User: The target is a PAS domain-containing protein from Kiloniella laminariae: MYQLEREERLDLKDIPDIRLKRVHDYWQDLCGKRKMPARSEIDPLSIWPALGRVNLIDVEAAGSSSNNQKRQYRHRLFGSLMGVIEGKDFTGKTLQDLPYPQYRELLNRHYDEIVEQRLPSYYIIKGVLDNKRYSYDRLALPLSDDGENVTGIMIASFPHLLD

The starting design is a 64-residue minibinder: MSLEEMVKEALEMLKQYLRWLGDVSEEIRELVERYIERAKKAKNPAEVERVAADFRREIAPLRQ

Predicted starting complex, target first:
Amino acid sequence: MYQLEREERLDLKDIPDIRLKRVHDYWQDLCGKRKMPARSEIDPLSIWPALGRVNLIDVEAAGSSSNNQKRQYRHRLFGSLMGVIEGKDFTGKTLQDLPYPQYRELLNRHYDEIVEQRLPSYYIIKGVLDNKRYSYDRLALPLSDDGENVTGIMIASFPHLLD
Amino acid sequence: MSLEEMVKEALEMLKQYLRWLGDVSEEIRELVERYIERAKKAKNPAEVERVAADFRREIAPLRQ
Repeated sequence: MYQLEREERLDLKDIPDIRLKRVHDYWQDLCGKRKMPARSEIDPLSIWPALGRVNLIDVEAAGSSSNNQKRQYRHRLFGSLMGVIEGKDFTGKTLQDLPYPQYRELLNRHYDEIVEQRLPSYYIIKGVLDNKRYSYDRLALPLSDDGENVTGIMIASFPHLLD
Repeated sequence: MSLEEMVKEALEMLKQYLRWLGDVSEEIRELVERYIERAKKAKNPAEVERVAADFRREIAPLRQ
């Protein structure tokens, strides 16, 4: 059972984890004068220290369903070291395929925020999964193939190091 | 960080690199696989760090 206990948003200038700050700085450098880089511009060697803890998300139109979903999120690449669902590979699967209703709801809210604002976000997230406490930092970075719409999201996440 | 944890992270980075690229030449696939085997055999932290450094240097000319 997944229980969300706390989500705390930080300003991007205050990223506490140096590994995630470097990923954010790299993304910012790729932007230049643009709002967002394309997914194809991301060089995995340039984010090497985070590479096992990265998800790539495709933003897709909602299916033929009219369940009031604005869009669908599909894992183009799922990092095997991601904290909540360690050891499972959801590459090719959508958010709706993930276990735990509260986890699906959290991610859907946060990804909608990225798509609508077209700005990165950083959260410290704390909760309980199957009676074990966990805490992780999550950096979310919008990507755009057309320069205007968010067509992808790069997620990088590490266990939270300090209080 | 323990040597075992360092090796695990290096292996996951190499595997994720290959998955990031998708379809790759046999040359690139074989190179990544050789470095996966080298990481498994690392006996100390310095050897793990050299795996990452040597891999990045050796893959660079193959990336076009």

Where do they meet?

Advisor: The binder's first and third helices cover a largely hydrophobic site, including the target's helical Pro44, Leu45, Trp48 and Leu51 and strand residue Leu77. Nearby target loops contribute Asp43, Gly52, Arg53, Ser80 and Asp89. All structures and binding effects here are computed, not measured.

User: The first trial is R56N, in the third helix, where binder Arg56 rests against target Trp48. Is this variant worse at binding than the start?

Advisor: No, it is predicted to be equivalent, so the start remains the incumbent. Asn56 also touches Trp48, suggesting that this contact needs no positive charge.

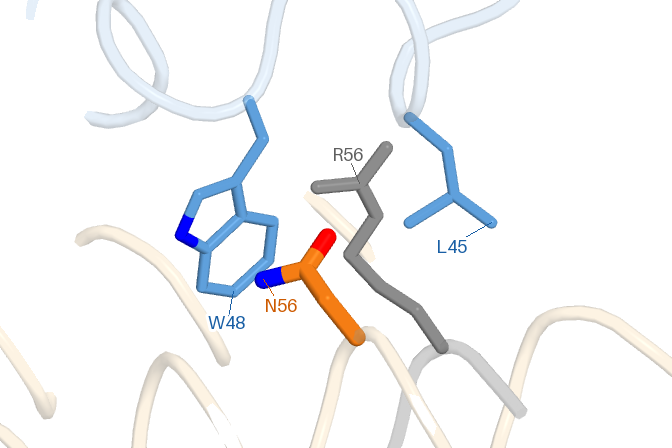
R56N beside target Leu45 and Trp48, with the old side chain gray, the new one orange and target residues blue. Only one of the repeated predictions is pictured each time, with dashes for its possible hydrogen bonds; the discussion ignores those that don't recur across predictions.

User: In the first helix, binder Met13 lies against target Trp48, Pro49 and Leu51. Does M13N hurt binding?

Advisor: No, it is predicted to help, and this becomes the incumbent. Asn13 still touches Trp48 and Leu51 and adds hydrogen bonds to the target backbone at Trp48 and Gly52. Its amide probably satisfies polar groups that methionine merely covers.

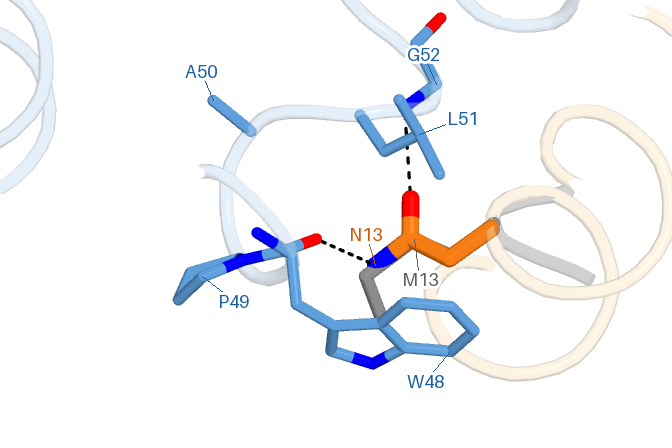
M13N with target Trp48, Pro49, Leu51 and Gly52.

User: Binder Arg19, in the first helix, touches target Leu77 and hydrogen-bonds to the Phe78 backbone. Could R19K cost some grip?

Advisor: No, the modelled grip stays as before, and the swap is not kept. Lysine preserves both contacts and forms a salt bridge with target Asp89, apparently substituting well for arginine.

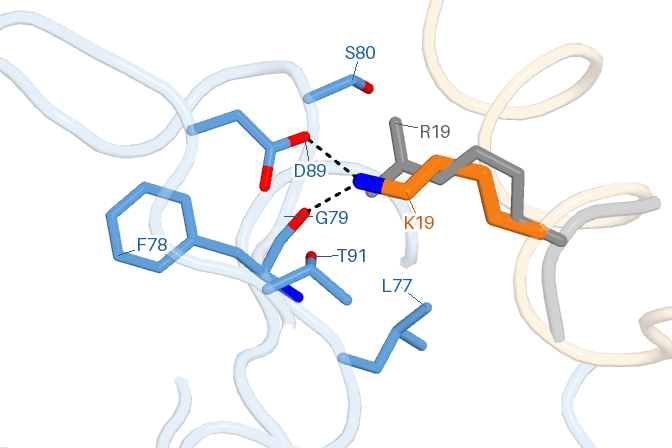
R19K with target Leu77, Phe78 and Asp89.

User: Next come E9L, W20A and R56I together. Binder Glu9 pairs with target Arg53, and Arg56 grazes Leu45. Binder Trp20, in the first helix, nestles among target Ile42, Pro44, Ile47, Leu51, Val54, Leu56 and Leu77. Is this variant worse?

Advisor: Yes, it is predicted to be far worse, with no reliable binding arrangement. Emptying the hydrophobic pocket around Trp20 is a likely cause, though the swaps cannot be separated.

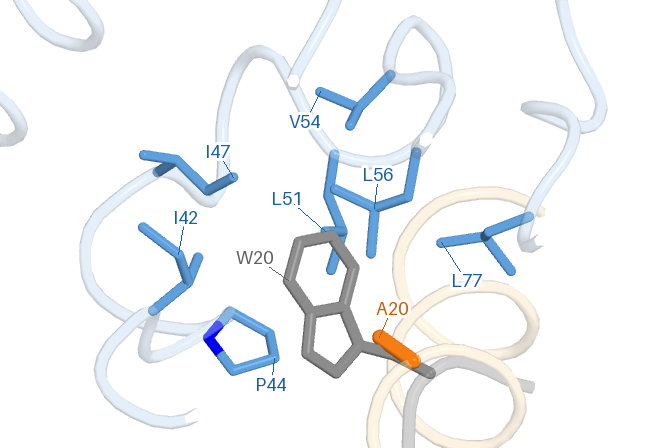
W20A with target Ile42, Pro44, Leu51, Leu56 and Leu77.

User: Binder Arg19 meets target Leu77 and Phe78, while in the third helix Ala52 brushes target Trp48 and Phe55 leans on it. Do R19Y, A52M and F55V together hurt binding?

Advisor: Yes, predicted binding suffers greatly, and the binder cannot be placed with confidence. Reshaping the surface around Trp48 may contribute, but there are no dependable contacts to explain the loss.

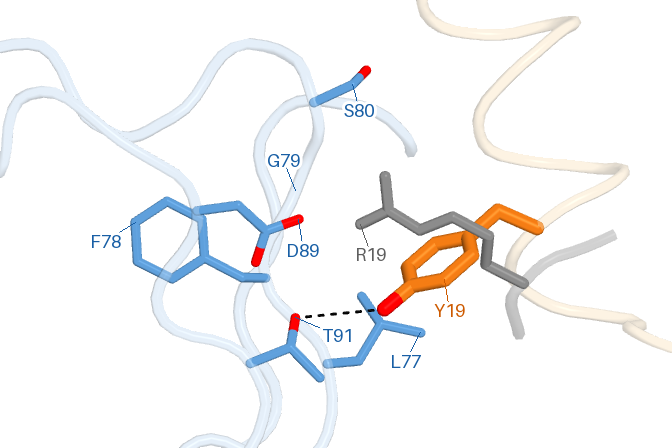
R19Y with target Leu77, Phe78 and Asp89.

User: Binder Tyr17, in the first helix, sits against target Pro44, Leu45, Trp48 and Leu51. Could Y17L cost some grip?

Advisor: Yes, the predicted grip loosens, so Tyr17 stays. Leucine reaches the same residues, while binder Gln16 shifts its backbone hydrogen bond from target Val54 to Phe78. The broad aromatic ring probably fills this patch better.

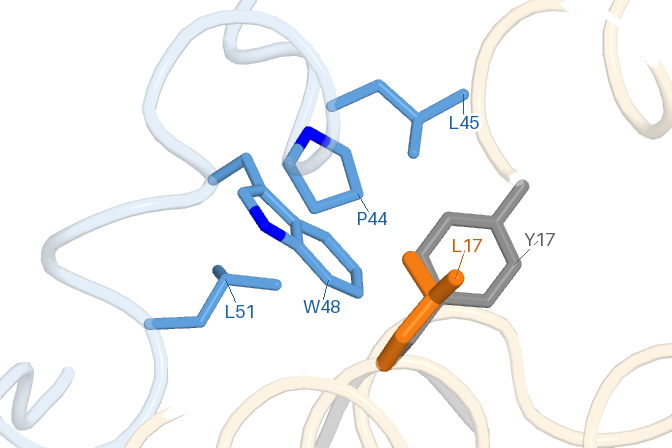
Y17L with target Pro44, Leu45, Trp48 and Leu51.

User: Binder Glu9, in the first helix, has its salt bridge to target Arg53, and Phe55 contacts target Trp48. Is the variant with E9Q and F55R worse?

Advisor: Yes, far worse in the prediction. Gln9 trades the salt bridge for a hydrogen bond to the target's Pro49 backbone, and Arg55 still touches Trp48. Either the lost charge pair or the new charge beside a hydrophobic patch could be responsible.

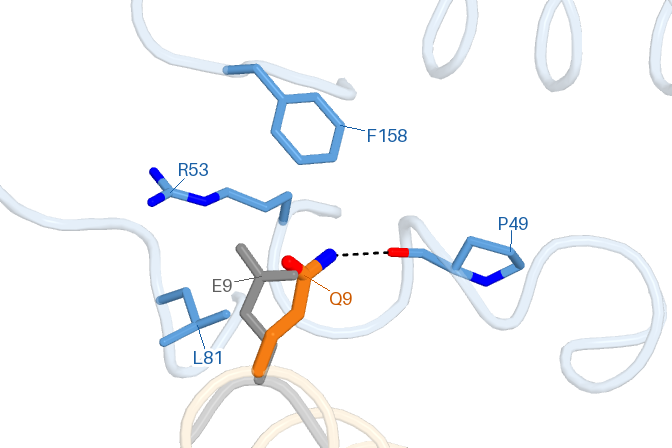
E9Q with target Pro49, Arg53 and Leu81.

User: Along the first helix, binder Lys8 touches target Leu81, Glu9 pairs with Arg53, and Asn13 bonds to the Trp48 and Gly52 backbone. Do K8I, E9L and N13D together hurt binding?

Advisor: Yes, they are predicted to hurt it. Ile8 keeps the Leu81 contact, Leu9 loses the salt bridge, and Asp13 bonds to the target backbone at Leu51 and Gly52. Binder Tyr17 also loses touch with Trp48 and Leu51, so the helix may sit less well, though no single swap can be blamed.

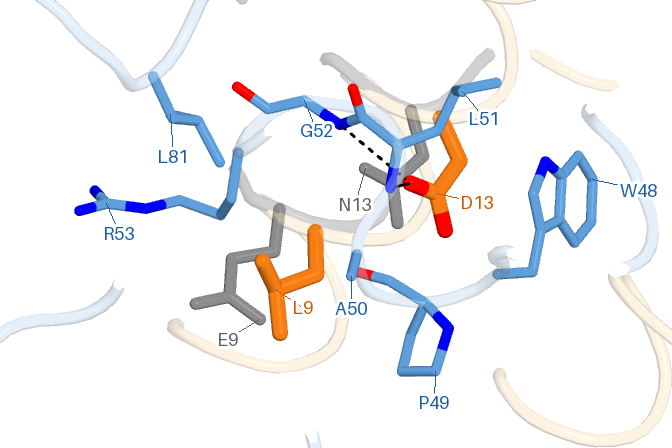
N13D and E9L with target Trp48, Leu51, Gly52 and Arg53.

User: Binder Phe55 lies on target Trp48, and Arg56 just reaches Leu45. Could F55H with R56Q cost some grip?

Advisor: No, the computed grip holds steady, and the incumbent stands. His55 meets Trp48 and Gln56 settles against Leu45. Another flat ring seems able to stand in for phenylalanine.

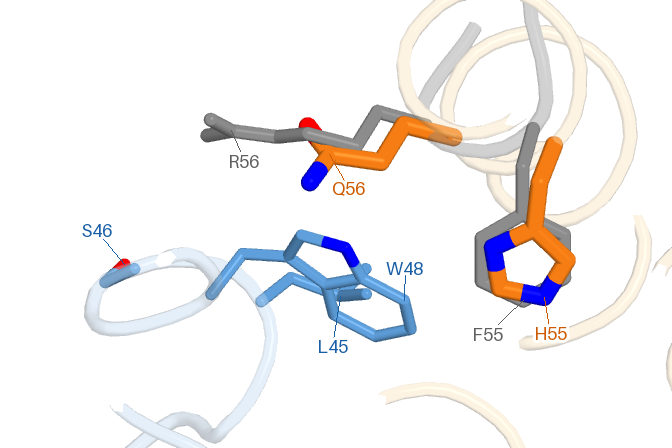
F55H and R56Q with target Leu45 and Trp48.

User: In the first helix, binder Glu12 hydrogen-bonds to target Ser80 and touches Leu81, while Tyr17 covers the patch around target Trp48. Is the variant with E12Q and Y17E worse?

Advisor: Yes, it is predicted to be much worse. Gln12 retains the old contacts, but Glu17 reaches only target Pro44. Replacing a ring with a charge on hydrophobic surface is the likelier cause, consistent with the milder Y17L loss.

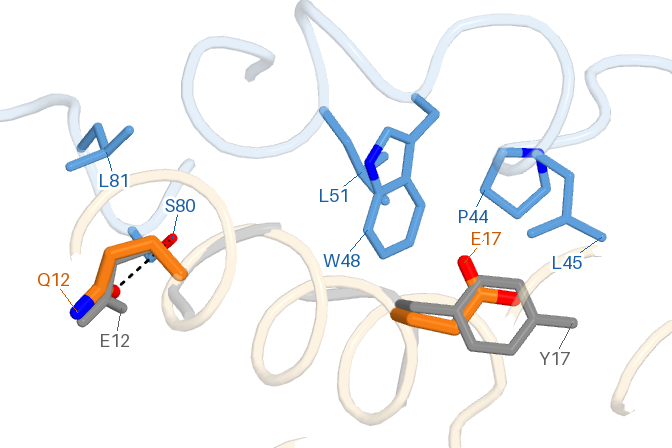
Y17E and E12Q with target Pro44, Trp48, Ser80 and Leu81.

User: Binder Glu12 contacts target Ser80 and Leu81. One turn along, Gln16 touches target Leu51, Gly52 and Leu77 and bonds to the Val54 backbone. Does E12G with Q16M hurt binding?

Advisor: No, the pair is predicted to help, giving a new incumbent. Gly12 hydrogen-bonds to Ser80 through its own backbone. Met16 gives up the Val54 bond but extends its packing to target Phe78 and Gly79. Glycine may let the helix approach while methionine fills the gap, but their shares are unknown.

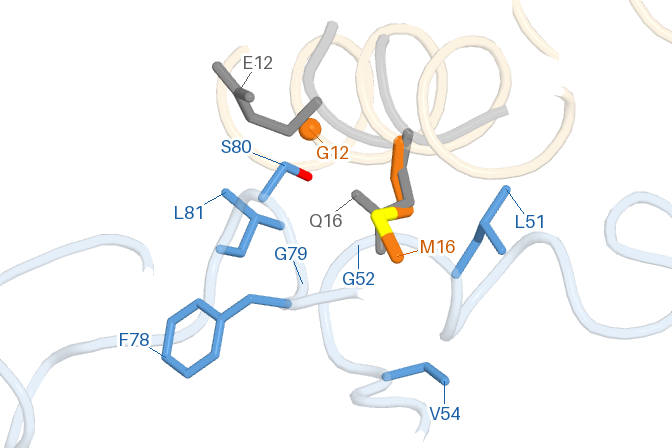
Q16M and E12G with target Leu51, Gly52, Phe78, Gly79 and Ser80.

User: Binder Leu31, in the second helix, has no lasting target contact. Could L31I cost some grip?

Advisor: No, the predicted grip is unchanged, and Leu31 stays. Isoleucine is similarly hydrophobic and also stays clear of the target.

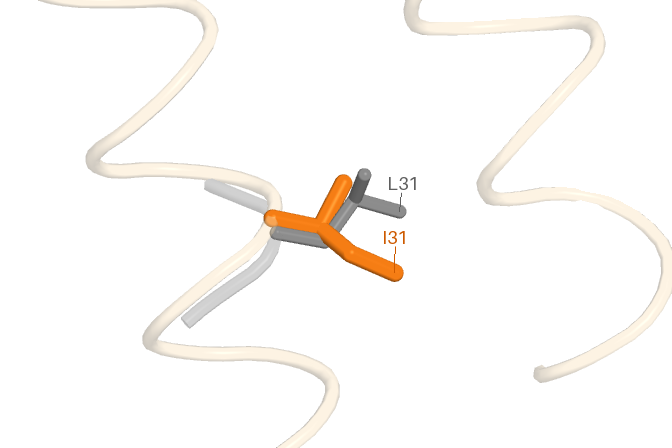
L31I, with no target residue close enough to draw.

User: Binder Lys8 rests on target Leu81. Arg19 now touches target Ser80, bonds to the Phe78 backbone and pairs with Asp89. Is the variant with K8E and R19K worse?

Advisor: No, it is modelled as equivalent, and neither swap is adopted. Glu8 only skims Leu81, and Lys19 retains the Phe78 and Asp89 interactions. The contacts that fade appear to matter little.

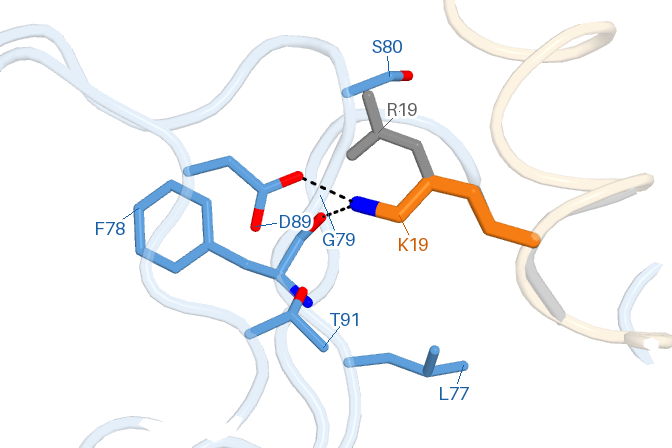
R19K with target Phe78, Ser80 and Asp89.

User: Does R19K alone hurt this incumbent, given binder Arg19's contacts with target Phe78, Ser80 and Asp89?

Advisor: No, predicted binding is essentially unchanged, so arginine remains. Lysine again loses only the Ser80 contact, suggesting that K8E was hiding no real effect.

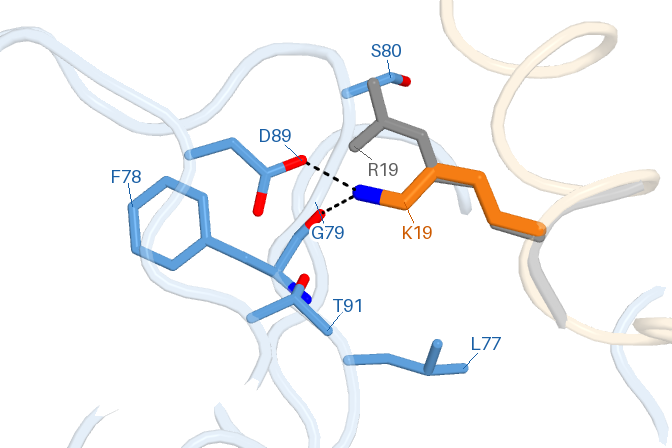
R19K with target Phe78, Gly79, Ser80 and Asp89.

User: Could R19N, a shorter, neutral replacement at those same contacts, cost some grip?

Advisor: No, the expected grip stays as before, as does the incumbent. Binder Asn19 loses the hydrogen bond and salt bridge and only brushes target Leu77. Those interactions seem dispensable, perhaps because water competes for them.

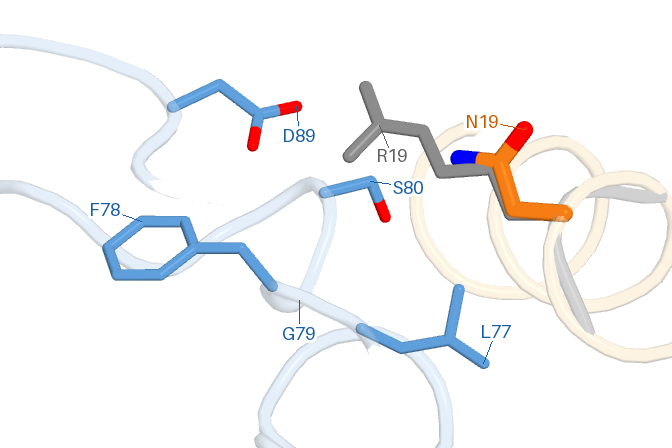
R19N with target Leu77, Phe78 and Asp89.

User: Now take K8E, V24P and R56L. Binder Lys8 touches target Leu81, Val24 sits in a loop without steady target contact, and Arg56 lies against target Trp48. Is this variant worse?

Advisor: No, it is predicted to be better, and all three swaps carry forward. Glu8 scarcely meets Leu81, Pro24 stays off the target, and Leu56 packs against both Leu45 and Trp48. Leucine plausibly suits that hydrophobic surface, and proline may stiffen the loop, but neither effect is isolated.

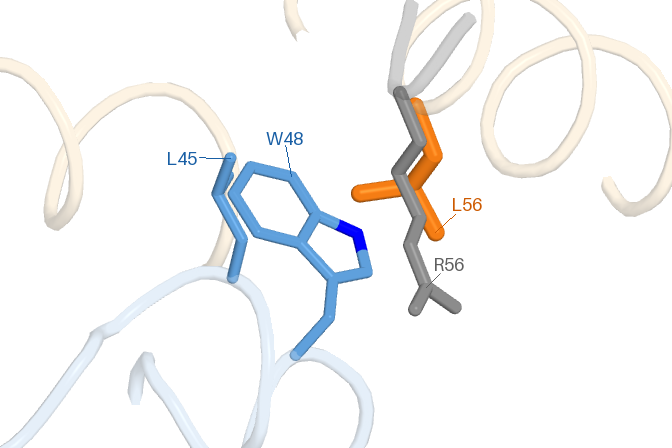
R56L with target Leu45 and Trp48.

User: Binder Lys15, in the first helix, makes no consistent target contact. Does K15E hurt binding?

Advisor: No, computed binding is about the same, and the swap is left out. Glu15 reaches target Ser80, apparently to little benefit.

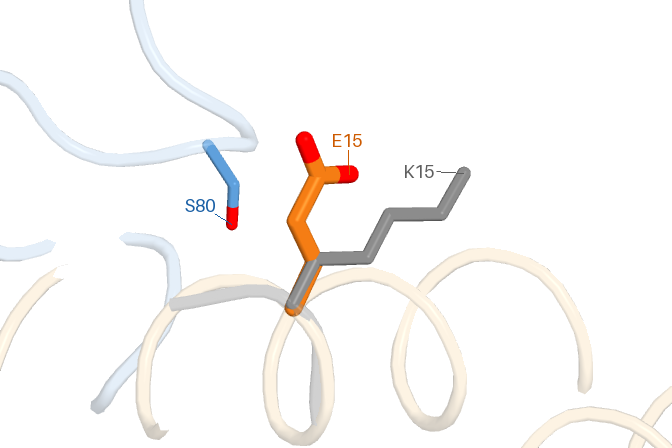
K15E with target Ser80.

User: Which design is best overall?

Advisor: The incumbent, carrying K8E, E12G, M13N, Q16M, V24P and R56L, has a confidently modelled interface and is predicted to bind far better than the start: MSLEEMVEEALGNLKMYLRWLGDPSEEIRELVERYIERAKKAKNPAEVERVAADFLREIAPLRQ

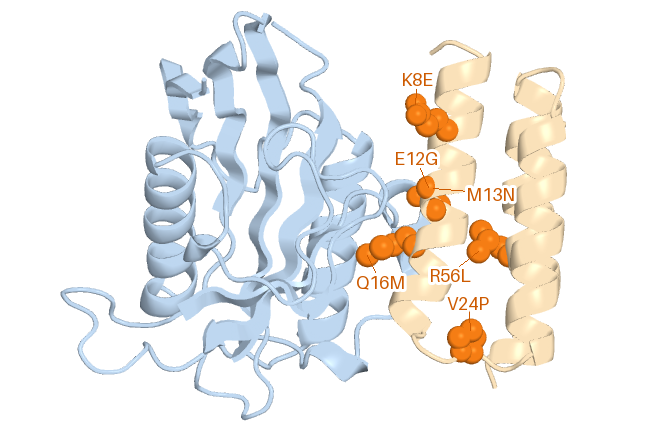
The final complex, with the target pale blue, the binder pale orange and side chains that differ from the start as orange spheres.

User: What does this target want from a binder?

Advisor: The predictions favor a hydrophobic core in the binder's first helix: Trp20 in the pocket by target Leu51 and Leu77, aromatic Tyr17 over target Pro44, Leu45 and Trp48, and Met16 paired with tiny Gly12 along target Phe78 to Ser80. Beside these, binder Asn13 supplies an amide for the target backbone, and Glu9 a charge for target Arg53.

In the third helix, they favor a ring at binder position 55 and possibly leucine at 56, against target Trp48. Binder positions 8, 15 and 31 tolerate the swaps tried, and position 19 accepts lysine or asparagine.

The clearest thing to avoid is replacing binder Tyr17 with something smaller or charged. Shrinking Trp20, removing Glu9's charge and putting valine or arginine at position 55 also look risky, though those predicted losses all come from combined swaps.